The starting design was a 112-residue nanobody (VHH) set against the ribonuclease P protein component of a Calditrichota bacterium. All structures and binding effects described here were computed, and none were measured.

Target: MDNRPAKRFKLPRSIMIKKSGDIKYLLSRGKKISGPTVNLYLRTASEIGVAVLTPKRIGKAYQRNKMKRLIREIYRKNPTWFSGKKVIFLIKRLNADYAGLEREIGQMVQQR

Starting nanobody, numbered sequentially rather than by an antibody scheme: EVQLVESGGGLVQAGGSLRLSCVASGIIDSSSYMAWYRQPPGNERDWVATIYRGVTVYADSVKGRFTVSRDNAKNTLYLQMNSLEPEDTATYYCWDLYRNIWGQGTLVTVSS

The nanobody's CDR1 met a loop near the target's N-terminus, with D29 forming a salt bridge to target R8 and S31 resting against target F9. Y33 and Y52 covered the target's helical P79 and T80, V55 also touched T80, and Y33 and T50 hydrogen-bonded to target S83. Framework W47 lay over target S83 and G84. From CDR3, W95 reached target I48, L97 reached P12 and I48, Y98 met F9 and the R76 backbone, and N100 touched P12 while hydrogen-bonding to S14.

## Design 1: Y52H

Y52 in CDR2 lay against target P79 and T80. Histidine here was predicted to weaken binding greatly, and the complex had no reliable pose. The smaller, more polar ring may have covered that patch less well in this sequence context.

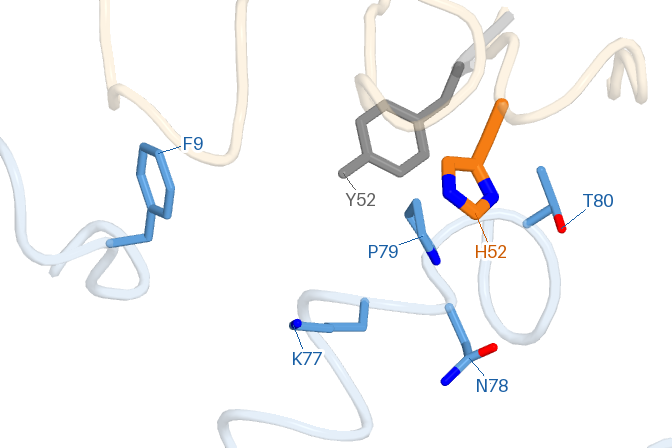
Y52H near target F9, K77, N78, P79 and T80, with the old side chain gray, the new one orange and target residues blue. Throughout, dashed lines are the polar contacts of just the one model drawn; a bond that most other predictions lack is treated as absent in the text.

## Design 2: Y33F

In CDR1, Y33 covered target P79 and T80 and hydrogen-bonded to S83. With phenylalanine, the design ranked worse. The ring still met P79 and T80, but the bond to S83 disappeared along with the hydroxyl, which suggests that this bond was useful.

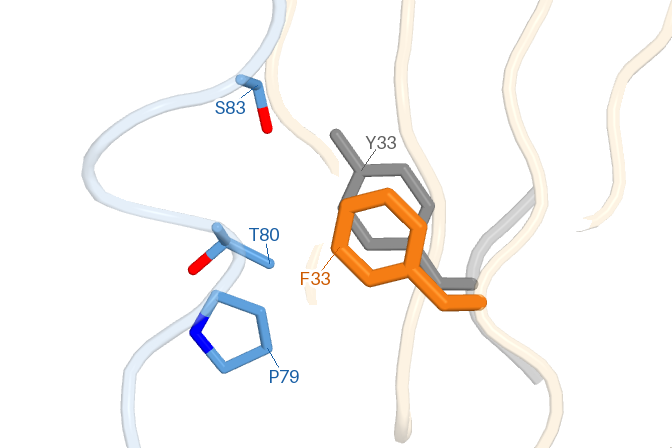
Y33F with target P79, T80 and S83.

## Design 3: R53K

R53 in CDR2 only grazed target F9. Computed binding went up with lysine, making this the best design so far. K53 settled against F9, perhaps because its slimmer chain fitted beside the aromatic ring more easily than arginine's broad guanidinium group.

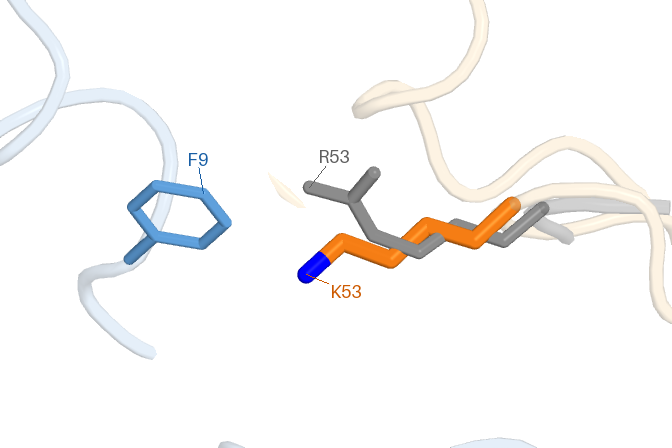
R53K beside target F9.

## Design 4: S31D+Y52H

On the K53 background, S31 in CDR1 hydrogen-bonded to target R8 and touched F9, while Y52 sat on P79 and T80. The pair of changes was predicted to strengthen binding, and both were carried forward.

D31 kept the F9 contact without the bond to R8, H52 still met P79 and T80, and binder Y98 lost a contact with target K10. An extra negative charge may suit this basic loop, although D31 formed no salt bridge. Y52H had fared very poorly alone, so its effect seemed to depend on D31, K53 or both. Neither change in the pair can be credited separately.

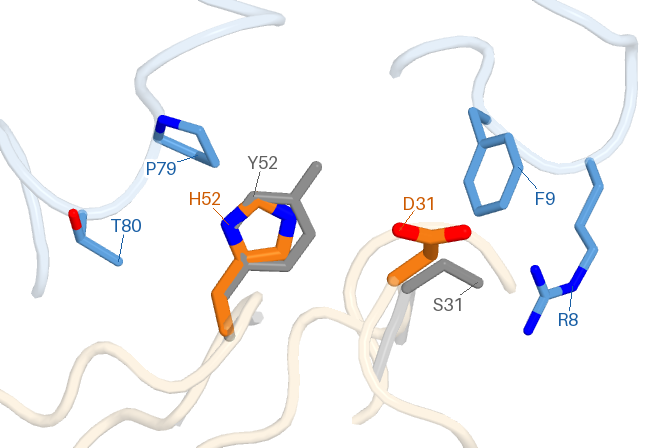
S31D+Y52H with target R8, F9, P79 and T80.

## Design 5: S32G+W95L

S32 in CDR1 hydrogen-bonded to target R8, and W95 in CDR3 leaned on target I48. The predicted effect was strongly negative, with no dependable placement of the nanobody. Glycine removes a hydroxyl and can loosen a loop, while leucine offers much less nonpolar surface than tryptophan. Either could have been responsible.

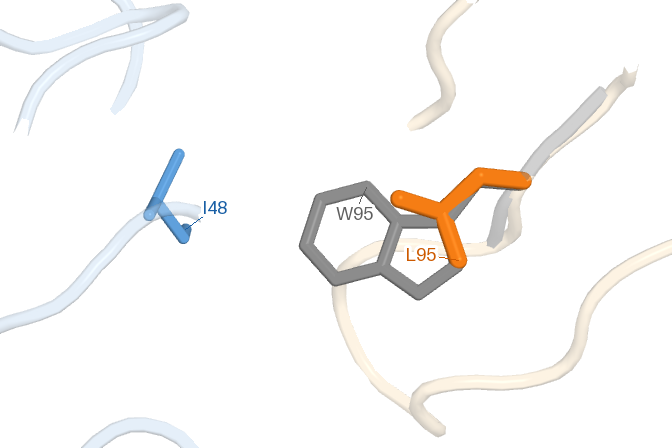
W95L near target I48, with the variant overlaid on the earlier design's pose.

## Design 6: Y33N

Y33 still spanned target P79 and T80 and bonded to S83. Asparagine ranked far worse than the best design so far. N33 touched only P79, and binder H52 lost T80 as well. The short amide probably could neither replace the ring's surface nor reach S83, which would explain a larger penalty than phenylalanine had brought on the starting design.

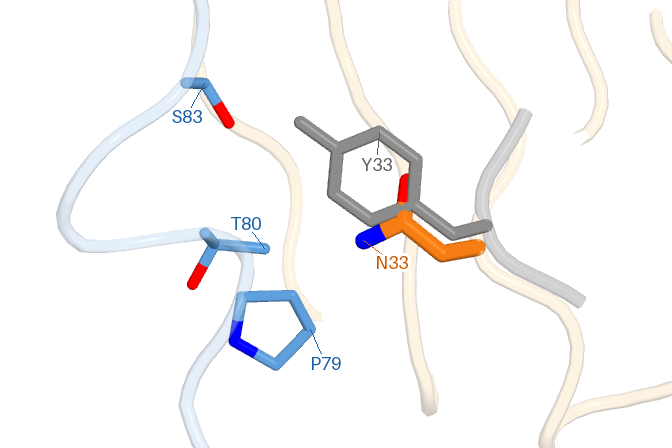
Y33N with target P79, T80 and S83.

## Design 7: L97V

L97 in CDR3 rested on target P12. Shortening it to valine was predicted to diminish binding sharply. V97 merely brushed target L11, P12 and I48. Binder Y33 and Y98 picked up L11, but Y33 lost T80 and S83, and S32 lost its bond to R8. Leucine's reach may have both filled this hydrophobic spot and kept the neighbouring contacts aligned.

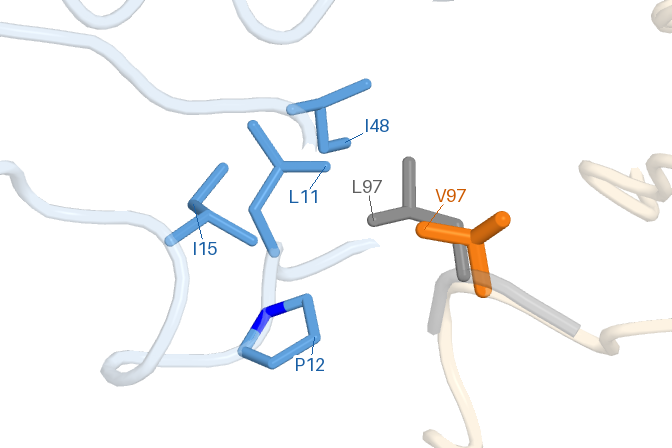
L97V among target L11, P12, I15 and I48.

## Design 8: D29R

D29 in CDR1 formed the salt bridge with target R8. Computed binding went down steeply when the charge was reversed. R29 lay against target F9 instead, and the bond from binder S32 to R8 vanished too. The likely cause was trading an attractive charge pair for like charges beside a loop rich in arginine and lysine.

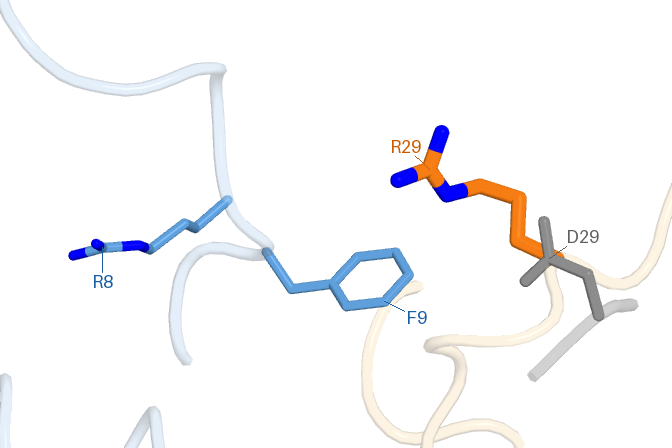
D29R with target R8 and F9.

## Design 9: Y98L

The ring of Y98 in CDR3 sat against target F9. The leucine version ranked much worse and could not be placed with confidence. Leucine is hydrophobic but branched, so it may have been a poor substitute for a flat ring next to phenylalanine.

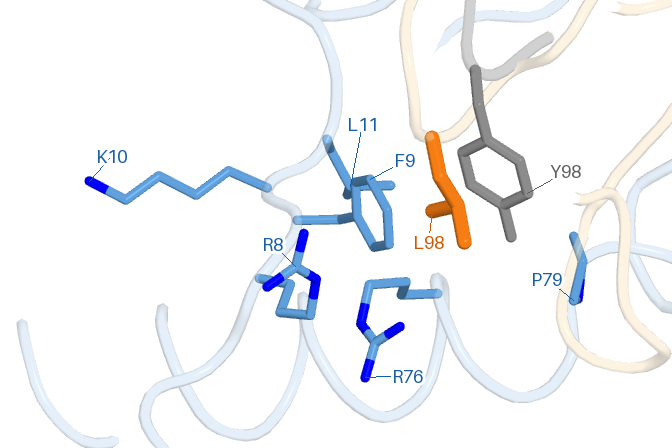
Y98L near target R8, F9, K10, L11, R76 and P79.

## Design 10: S32N+L97E

S32 bonded to target R8 from CDR1, and L97 touched target P12 from CDR3. Together these changes were predicted to weaken binding severely, and no convincing pose emerged. Burying glutamate in a nonpolar patch would be costly even on a basic target, but the bulkier asparagine could also have disturbed CDR1.

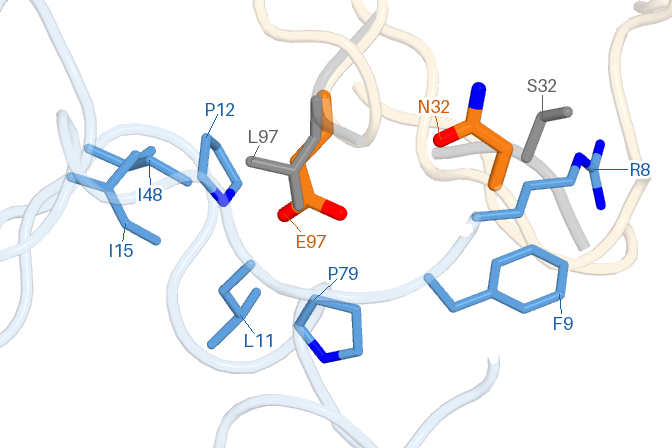
S32N+L97E overlaid on the earlier design's pose, with target R8, F9, L11, P12, I15, I48 and P79.

## Design 11: D31I+L97I

D31 in CDR1 contacted target F9, and L97 in CDR3 contacted target P12. The two isoleucines had a large negative predicted effect. The nanobody adopted a different pose, in which I31 had no consistent partner and I97 met target G100 and R103, with a backbone hydrogen bond to R103. Isoleucine branches close to the backbone, as valine does, and may have fitted the original site poorly. The lost charge at binder position 31 could equally have mattered.

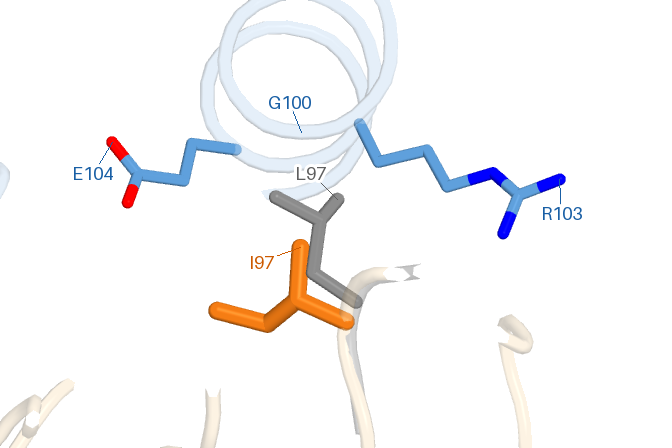
L97I near target G100, R103 and E104, with the old binder overlaid on the new pose.

## Design 12: T50G

T50 in CDR2 hydrogen-bonded to target S83. Removing its side chain was predicted to boost binding, and this became the best design so far.

G50 had no lasting target contact. Elsewhere, framework R45 gained backbone-mediated hydrogen bonds with target S46, and L97 gained target P79. Binder S32 lost its bond to R8, while H52 and V55 lost T80. The freed space may have let the nanobody settle differently, with the gains outweighing the losses.

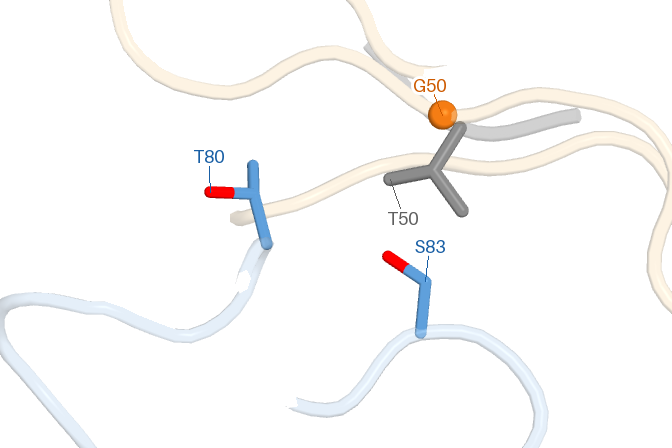
T50G with target T80 and S83.

## Design 13: Y33R

With G50 in place, Y33 retained target P79, T80 and the bond to S83. Arginine sent computed binding far down and left the pose uncertain. Although it can donate hydrogen bonds, it lacks the aromatic ring and would bring positive charge near target R76 and K77, both plausible penalties.

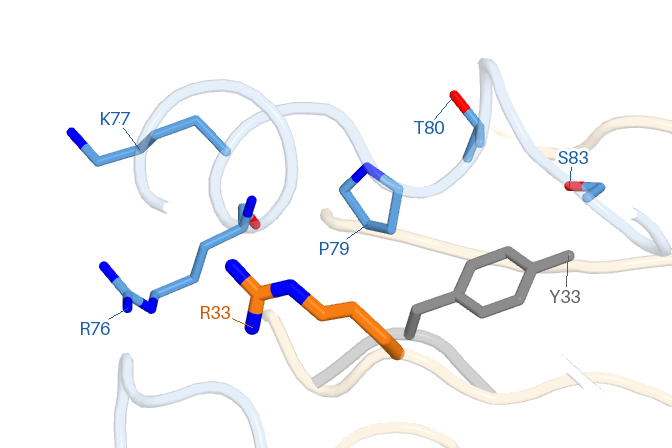
Y33R overlaid on the earlier design's pose, with target R76, K77, P79, T80 and S83.

## Design 14: V57Q

V57 in CDR2 now lay against target T80. The change to glutamine ranked far worse. Q57 hydrogen-bonded to target S83 but gave up T80, and binder R45 lost its backbone bond to target S46. The new polar contact apparently did not repay the loss of a compact nonpolar one and the disturbance at the framework.

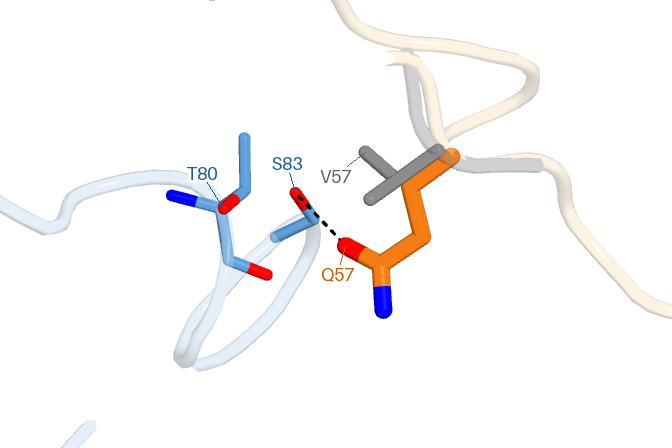
V57Q with target T80 and S83.

## Design 15: Y33R+N100D

Y33 held target P79, T80 and S83, while N100 in CDR3 touched target P12 and I15 and hydrogen-bonded to S14. This combination was predicted to diminish binding greatly and gave no trustworthy pose. Y33R had done the same alone, so the result showed only that aspartate did not rescue it.

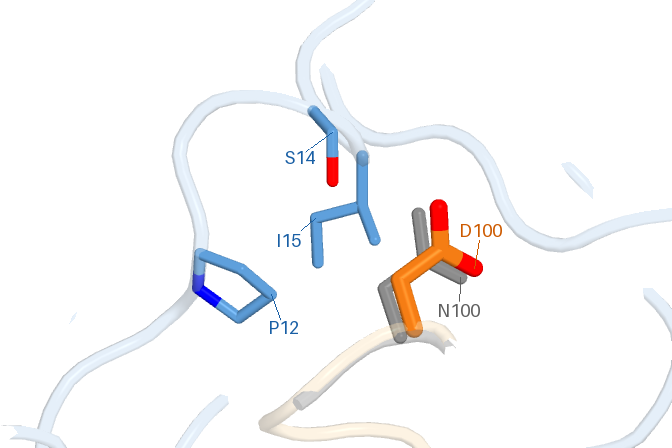
N100D overlaid on the earlier design's pose, with target P12, S14 and I15.

## Design 16: Y98H

Y98 in CDR3 lay against target F9 and R76. With histidine, computed binding was essentially unchanged, and the change was not kept. H98 retained F9 but lost R76. Set beside the leucine result, this suggests that a flat aromatic ring against F9 mattered more than tyrosine's size or hydroxyl.

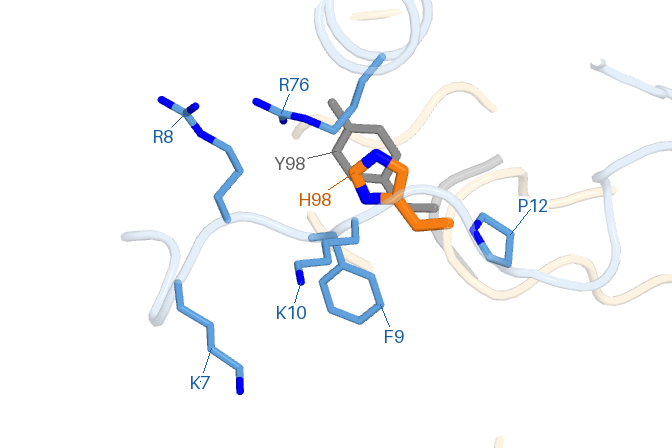
Y98H near target K7, R8, F9, K10, P12 and R76.

## The resulting nanobody

The best overall was design 12, carrying S31D+T50G+Y52H+R53K. It ranked far better than the start, and its interface was predicted with confidence.

Final sequence: EVQLVESGGGLVQAGGSLRLSCVASGIIDSDSYMAWYRQPPGNERDWVAGIHKGVTVYADSVKGRFTVSRDNAKNTLYLQMNSLEPEDTATYYCWDLYRNIWGQGTLVTVSS

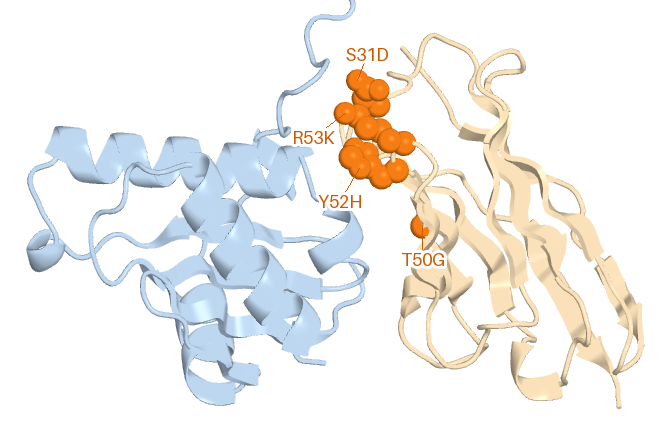
The whole final complex, with the target pale blue, the binder pale orange and side chains that differ from the start shown as orange spheres.

## What the target wants from a binder

The predictions favored tyrosine at binder position 33, with its ring over target P79 and T80 and its hydroxyl reaching S83. They also favored leucine at 97, which ended up against target L11, I15 and P79, an aromatic ring at 98 against F9, and compact, nonpolar valine at 57 against T80.

In the binder's framework, W47 covered target S83 and G84, while E44 and R45 bonded to S46. In CDR3, W95 met target I48, and N100 met P12, S14 and I15. None of these was changed alone, so their individual worth remained unknown.

Glycine was preferred to threonine at binder position 50, and lysine to arginine at 53. Histidine at 52 did well only alongside D31 and K53. Acidic residues in CDR1 appeared to suit the target's basic loop, although D29 and D31, like K53, showed no steady contact in the final model.

The predictions argued against arginine at binder positions 29 and 33, removing the ring at 33 or 98, shortening L97, and trading V57's nonpolar contact for a hydrogen bond. They rewarded the overall fit across the target's nonpolar patches more than any added bond to S83.